The target is the ribonuclease P protein component from Pseudomonadota.

Target sequence: MHALRFTKQAKLIKTDEFSSVFNFRKRIFAQFLAVHYQPNALARPRLGLVVGKKTAKSAVHRNYMRRVLREFFRLHQQSINPLDLVVRVQKKFNKKDFLAVVQEFDSLLKKVNQRTSLNSQQNNTNASPLKGNQPL

Starting binder sequence: SLGELEELRRRIRRRFEETDRRMLRLMKAQPEVDESVAFRFISFKVRFRMSGSLEVLREFERFVREYERRLRQ

Predicted starting complex, target first:
């Protein structure tokens, strides 16, 4: 496997990109992390991070948490559906929590992938008489 | 036969799950886990999720055995 890169193209940068994801209102909350997500029209997933001063006062600590989440995303990006992810840290984590956090993020990404695959099939609910189901 | 292939796939998956649980127990017993170890662990999980290959399983089993050996020193 090639060394995975976290390039500029894999980042959400603009405020309206973050707002678009939040306004799509698809999200999952866990212990340390909340993930907001929106399918995109690109051939790749993108990551935005929200790590606020209310969560961790130290800039060094906030940068540590961003590095962990970016590295995790970099390792997973080939397995993620083409969607925009905004990951918010809602409870600070440190080295003792590292294993729990990466396992939590893995679980969240699996759920997001399932929902973005199954949701396109299940969200065809506006098609009457197929409410709630798609033919197999 | 398709039945034999499905059984092989199930055995490979169960071996991966057993190895995954073993690695988790080893790491959780440590006061601190080296980040490179934890990220390599996650990489194996992603690679296996994508391929389900026996080769990835065998590499992962070696990785876990090596980690366990280091802990016993």
């Amino acid at each position: 496997m090639h060394a995975l890169r976290f390039t500029k193209q894999a980042k959400l940068i603009k405020t309206d990109e973050f707002s678009s994801v939040f306004n799509f209102r698809k999200r999952i909350f866990a212990q340390f992390l909340a993930v907001h997500y929106q399918p995109n029209a690109l051939a790749r997933p993108r990551l935005g991070l929200v790590v606020g001063k209310k969560t961790a006062k130290s800039a060094v600590h906030r940068n540590y948490m961003r590095r962990v989440l970016r590295e995790f995303f970099r390792l997973h990006q080939q397995s993620i559906n083409p969607l925009d992810l905004v990951v918010r840290v809602q409870k600070k984590f440190n080295k003792k929590d590292f294993l729990a956090v990466v396992q939590e993020f893995d679980s969240l990404l699996k759920k997001v992938n399932q929902r973005t695959s199954l949701n396109s099939q299940q969200n065809n609910t506006n098609a009457s008489p197929l409410k709630g189901n798609q033919p197999l | 036969s398709l039945g034999e292939l499905e059984e092989l796939r199930r055995r490979i998956r169960r071996r991966f799950e057993e190895t995954d649980r073993r690695m988790l127990r080893l790491m959780k017993a440590q006061p601190e886990v080296d980040e490179s170890v934890a990220f390599r662990f996650i990489s194996f999980k992603v690679r296996f999720r994508m391929s389900g290959s026996l080769e990835v399983l065998r590499e992962f089993e070696r990785f876990v055995r090596e980690y366990e050996r280091r802990l016993r020193q």

Nothing here was tested in the lab: every structure and every effect on binding is a model's prediction.

In the I42->Q variant, the predicted interaction with the target is greatly weakened. I42, on the binder's second helix, rests against the target's F72 and V102, and with glutamine there the binder can no longer be placed reliably. A polar amide probably pays too much to give up its water between two greasy side chains. The starting design remains the reference, the best so far.

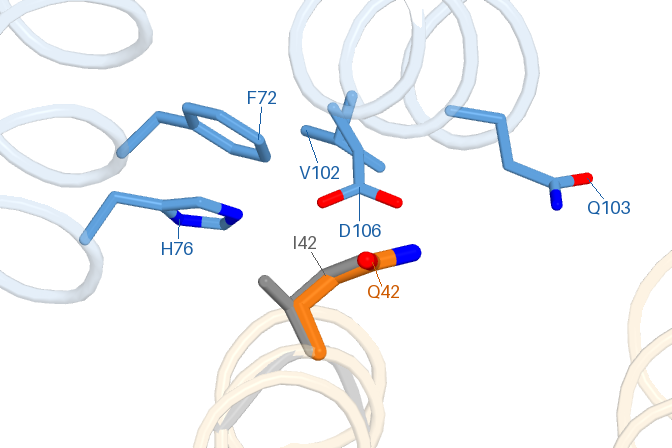
I42->Q laid onto the earlier design's pose, with the old side chain in gray, the new one in orange and the target's F72, H76, V102, Q103 and D106 in blue. Each close-up shows one of several predicted models, with close polar atoms joined by dashes; the text counts only contacts that most of the models share.

R11->E appears to be neutral for predicted binding. This position on the first helix makes no lasting contact with the target as either arginine or glutamate, which likely explains why even a charge reversal passes unnoticed. The reference keeps R11.

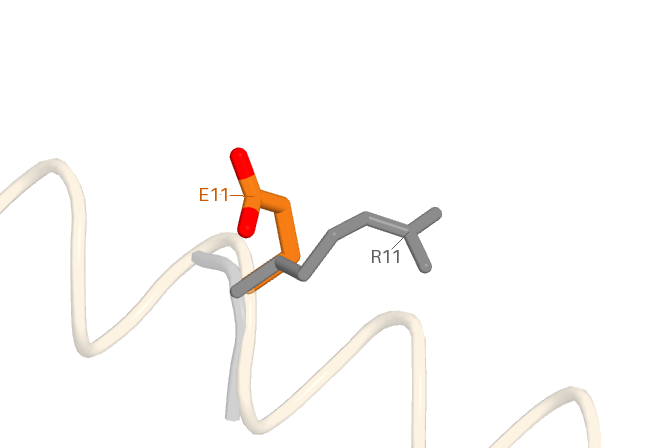
R11->E, with no target residue near enough to draw.

With V46->K + M50->H, modelled binding is sharply diminished. Both sit on the second helix, V46 against the target's H76 and M50 against its Q78 and S79. The variant has no trustworthy bound structure and is dropped. Replacing two nonpolar contacts with a charge and a polar ring may spoil the packing, though we can't divide the blame.

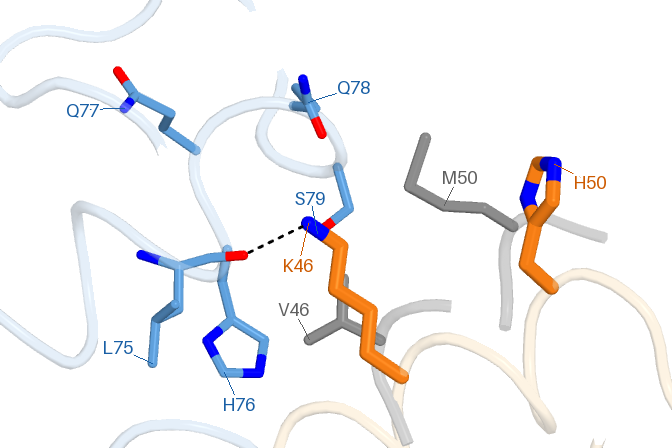
V46->K + M50->H near the target's L75, H76, Q77, Q78 and S79.

Next is F41->W, and the result is predicted to bind more tightly than the reference. F41, on the second helix, has no consistent partner, whereas tryptophan reaches the target's L99 and Q103. The binder's F39 also picks up the target's V68. The larger ring seems to span a gap that phenylalanine leaves open, and this variant becomes the reference.

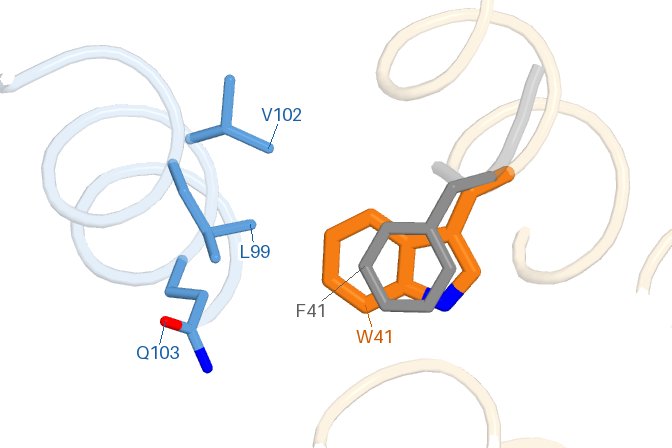
F41->W beside the target's L99, V102 and Q103.

For this binder, E32->R + V33->Y badly hinders predicted binding. In the loop before the second helix, E32 leans on the target's K95, while V33 only grazes its F98 and L99. With both mutated, the model finds no convincing placement. Arginine could repel the lysine and tyrosine could crowd the loop, but neither is tested alone. Both are discarded.

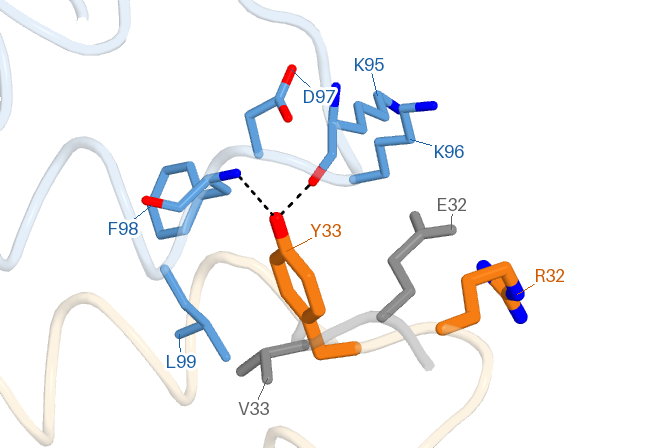
E32->R + V33->Y beside the target's K95, K96, D97, F98 and L99.

Swap in I42->L and the binder ends up weaker in the prediction. In the reference, isoleucine touches the target's F72, L75 and V102. Leucine loses L75, and the binder's F39 loses the target's V68. The two side chains are equally large and both hydrophobic, so the position of the branch probably matters in this pose. I42 stays.

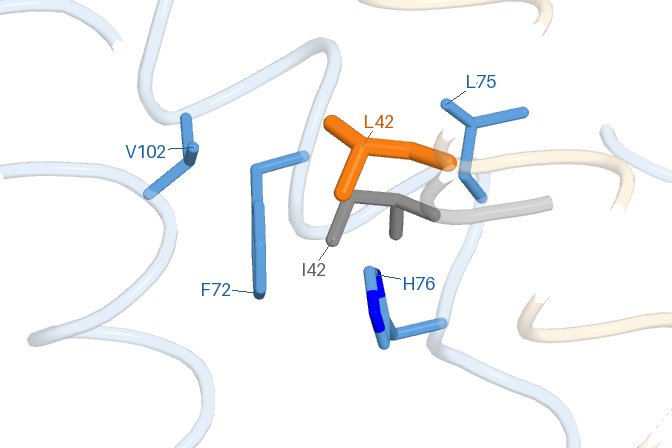
I42->L among the target's F72, L75, H76 and V102.

In the E35->V variant, the computed interaction is weakened. E35, early in the second helix, forms a salt bridge with the target's R67 and lies against its F98. Valine keeps only the F98 contact. Elsewhere, the binder's R49 gains the target's K110, while F39 slips off the target's V68. Losing the polar partner is a plausible cause, and the mutation is left behind.

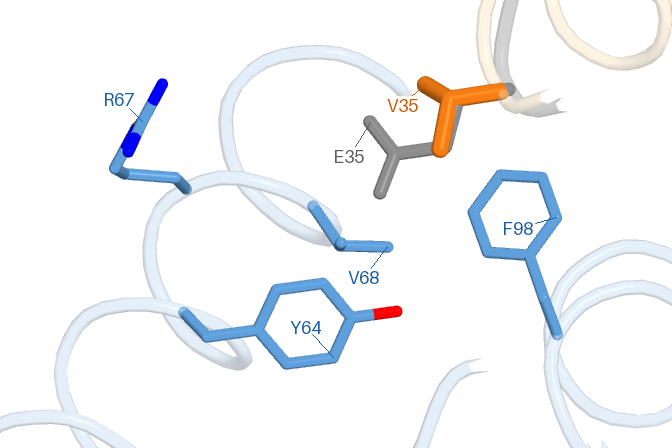
E35->V with the target's Y64, R67, V68 and F98.

K28->R + E35->D appears to compromise predicted binding severely, so neither is kept. Both mutations preserve charge, yet no dependable complex emerges. K28, on the first helix, only brushes the target's L99 and Q103, and arginine brings a broader tip there. Aspartate is a carbon shorter than glutamate and may struggle to reach the target's R67 and F98. Either change could be responsible.

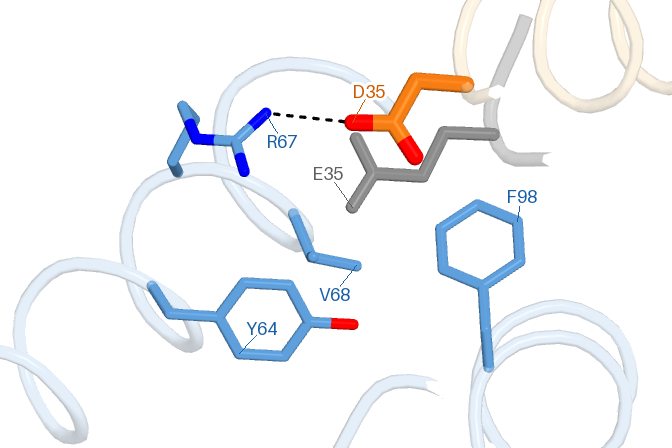
E35->D with the target's Y64, R67, V68 and F98.

With E35->L, modelled binding is diminished. Leucine keeps the target's F98 and adds its Y64, and the binder's I42 now meets F98 too, but the salt bridge to R67 is gone. Taken with valine, this suggests that extra nonpolar contact cannot replace a polar interaction at position 35. The reference is unchanged.

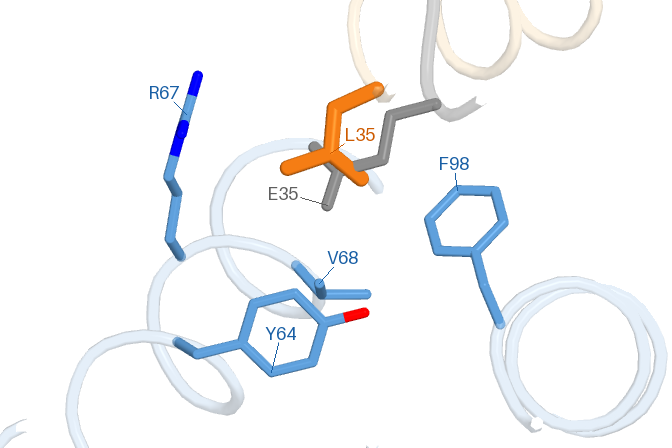
E35->L facing the target's Y64, R67, V68 and F98.

E35->H + V46->I gives a binder predicted to hold about as tightly as the reference. Histidine gives up the target's R67, but hydrogen-bonds to its Y64 and nestles against Y64 and F98. Isoleucine at 46 keeps the target's H76 and adds L75, and the binder's R49 gains contact with the target's K110. Histidine may be a fair polar substitute, or a gain at one position may hide a loss at the other. The pair is not adopted.

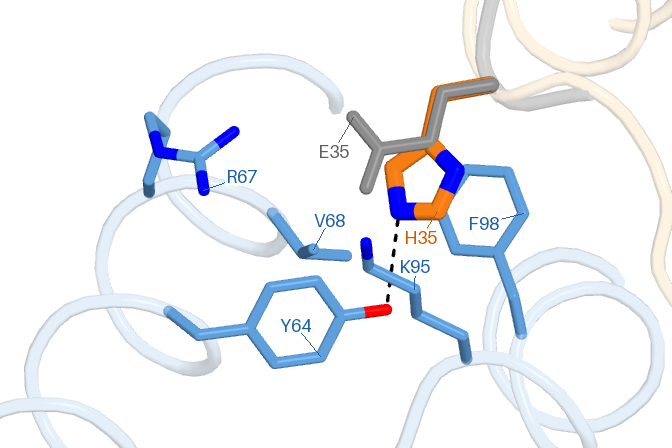
E35->H near the target's Y64, R67, V68, K95 and F98.

For this binder, K28->F strongly hinders predicted binding and is rejected. Where lysine skims the target's L99 and Q103, phenylalanine settles against both. The contacts don't explain the loss, but they show that touching more of the target is no guarantee of a better design.

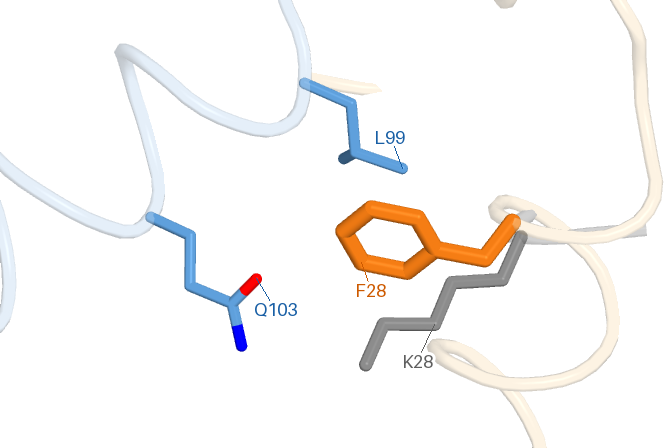
K28->F beside the target's L99 and Q103.

Swap in F39->L + F48->I, both on the second helix, and the modelled binder ends up stronger. Leucine at 39 lets go of the target's V68 but keeps its E71, F72, L75 and F98. Position 48, previously without a regular partner, now touches L136 at the target's very end.

The whole binder also shifts. Its E35 gains a hydrogen bond to the target's Y64, I42 trades the target's F72 for D106, R49 comes against the target's K110, and E32 leaves the target's K95. Smaller side chains may let the helix settle more comfortably, though neither mutation can claim the credit alone. Both enter the reference.

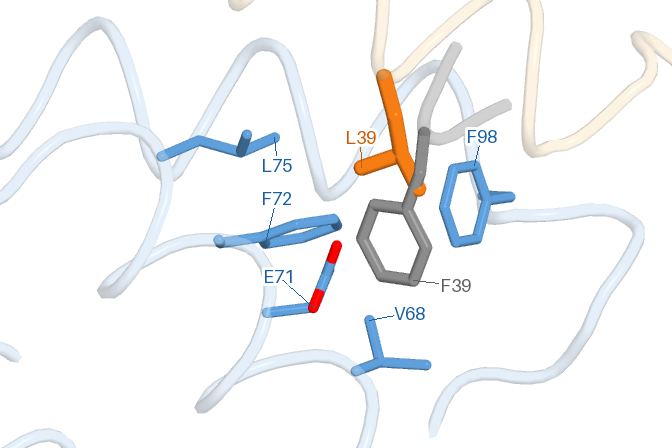
F39->L among the target's V68, E71, F72, L75 and F98.

In the V46->I variant, the predicted interaction is strengthened. Valine touches the target's H76, and isoleucine, one carbon larger, reaches L75 as well. It probably fills a little spare room while keeping the same branched, nonpolar character. The same contact appeared alongside E35->H, but here the mutation is tested alone, and it joins the reference.

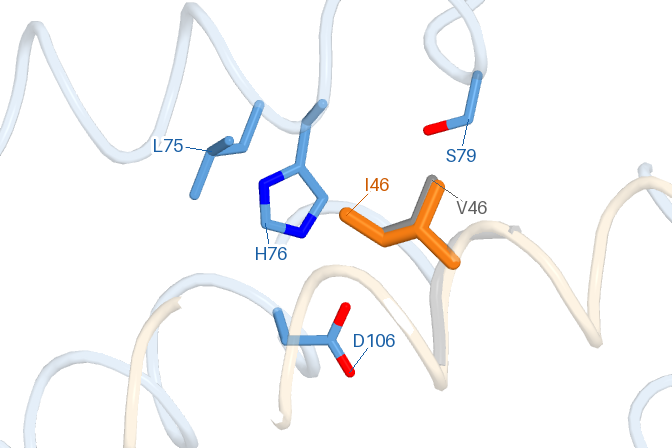
V46->I near the target's L75, H76, S79 and D106.

R65->D appears to compromise computed binding heavily. The position is on the third helix, and neither side chain engages the target, yet the interface rearranges. The binder's I46 loses the target's L75 and M50 loses Q78, while I42 gains the target's F72 and H76, and the binder's S43 forms a backbone hydrogen bond with H76. The cause is unclear, but aspartate is a poor helix former and might unsettle the fold. R65 is retained.

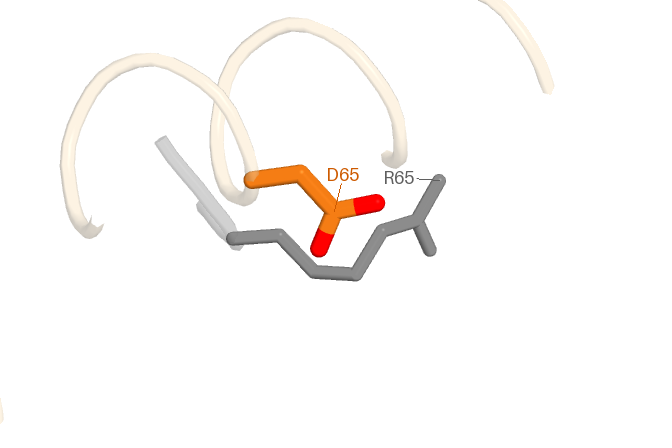
R65->D, with no target residue close enough to show.

With I42->L on the current reference, predicted binding is preserved. Isoleucine now touches the target's V102 and D106, and leucine keeps both while adding L75 and H76. In the loop, the binder's E32 and V33 meet the target's K95 and L99, respectively. This mutation was harmful earlier, so the shifted pose and altered neighbors seem to accommodate it better. With no clear gain, I42 stays.

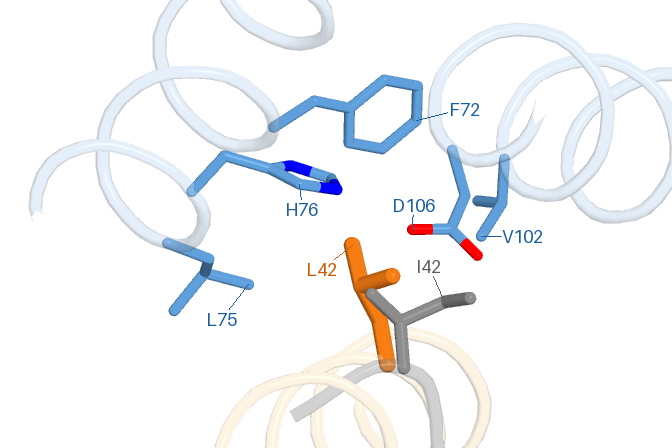
I42->L among the target's F72, L75, H76, V102 and D106.

The M50->R + S51->T variant is expected to bind about as tightly as the reference. At the end of the second helix, methionine lies against the target's Q78 and S79, whereas arginine just brushes Q78. Position 51 stays out of the interface as serine or threonine. The M50 contacts therefore seem dispensable here, but the pair offers no advantage and is set aside.

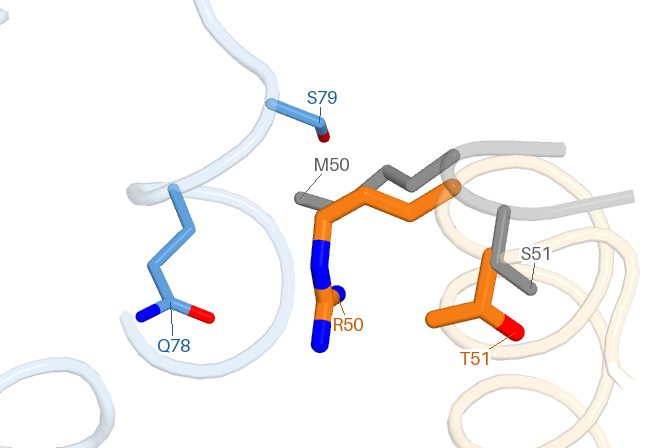
M50->R + S51->T near the target's Q78 and S79.

For this binder, A38->M + R49->Q greatly hinders predicted binding, and neither is carried forward. Both lie on the second helix. A38 sits against the target's F98, and R49 forms a salt bridge with the target's D106 while touching the like-charged K110. The variant's position on the target is too uncertain to read. Methionine may be too bulky for alanine's spot, and glutamine lacks the charge for a salt bridge, so either could do the damage.

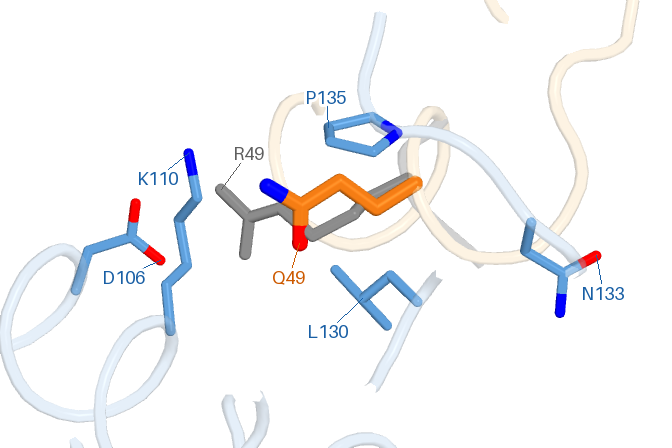
R49->Q laid onto the earlier design's pose, with the target's D106, K110, L130, N133 and P135.

Swap in F44->Y and the binder is predicted to bind much like the reference. Although it is on the second helix, neither ring makes a sustained contact with the target, so the added hydroxyl presumably has nothing to grip. F44 remains.

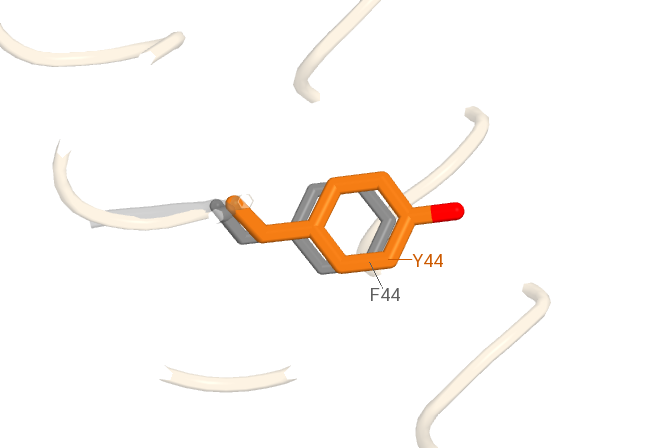
F44->Y, with no target residue within drawing range.

The best design overall carries F39->L + F41->W + V46->I + F48->I. It is predicted to bind far better than the starting design, and its interface is modelled with confidence.

Final binder sequence: SLGELEELRRRIRRRFEETDRRMLRLMKAQPEVDESVALRWISFKIRIRMSGSLEVLREFERFVREYERRLRQ

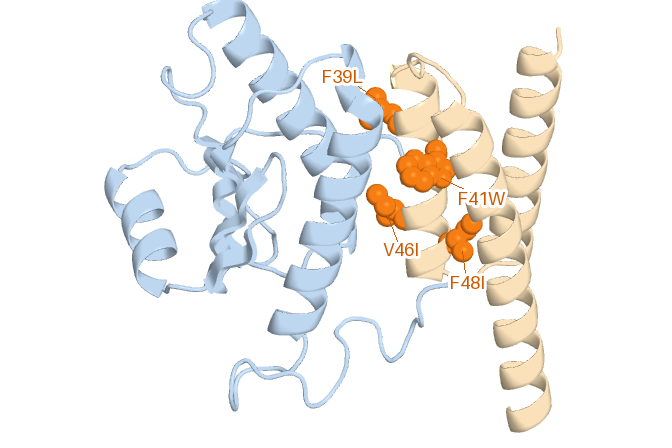
The whole final complex, with the target in pale blue, the binder in pale orange and the side chains that differ from the start as orange spheres.

For this target, the predictions favor a helix with a well-fitted hydrophobic face. The binder's A38 and L39 cover the target's F98, with L39 also meeting E71, F72 and L75. Position 41 favors a large tryptophan ring reaching the target's L99 and Q103, with the binder's M27 also on L99. Position 42 wants a branched nonpolar side chain against the target's V102, with isoleucine the safer choice, and position 46 prefers isoleucine against the target's L75 and H76. I48 arrived together with L39, but has no steady contact in the final complex.

Polar contacts flank this face. Position 35 is best left as glutamate, which pairs with the target's R67 in earlier models and hydrogen-bonds to Y64 in the final one. Arginine at 49 supplies a salt bridge to the target's D106, although its value was never isolated. M50 touches the target's Q78 and S79 but appears more forgiving.

The predictions argue against a polar side chain at 42, purely nonpolar ones at 35, phenylalanine at 28 and aspartate at 65, even though that last position lies outside the interface. They also counsel caution with the paired mutations at 32 and 33, 28 and 35, 38 and 49, and 46 and 50, where the individual culprits remain unknown.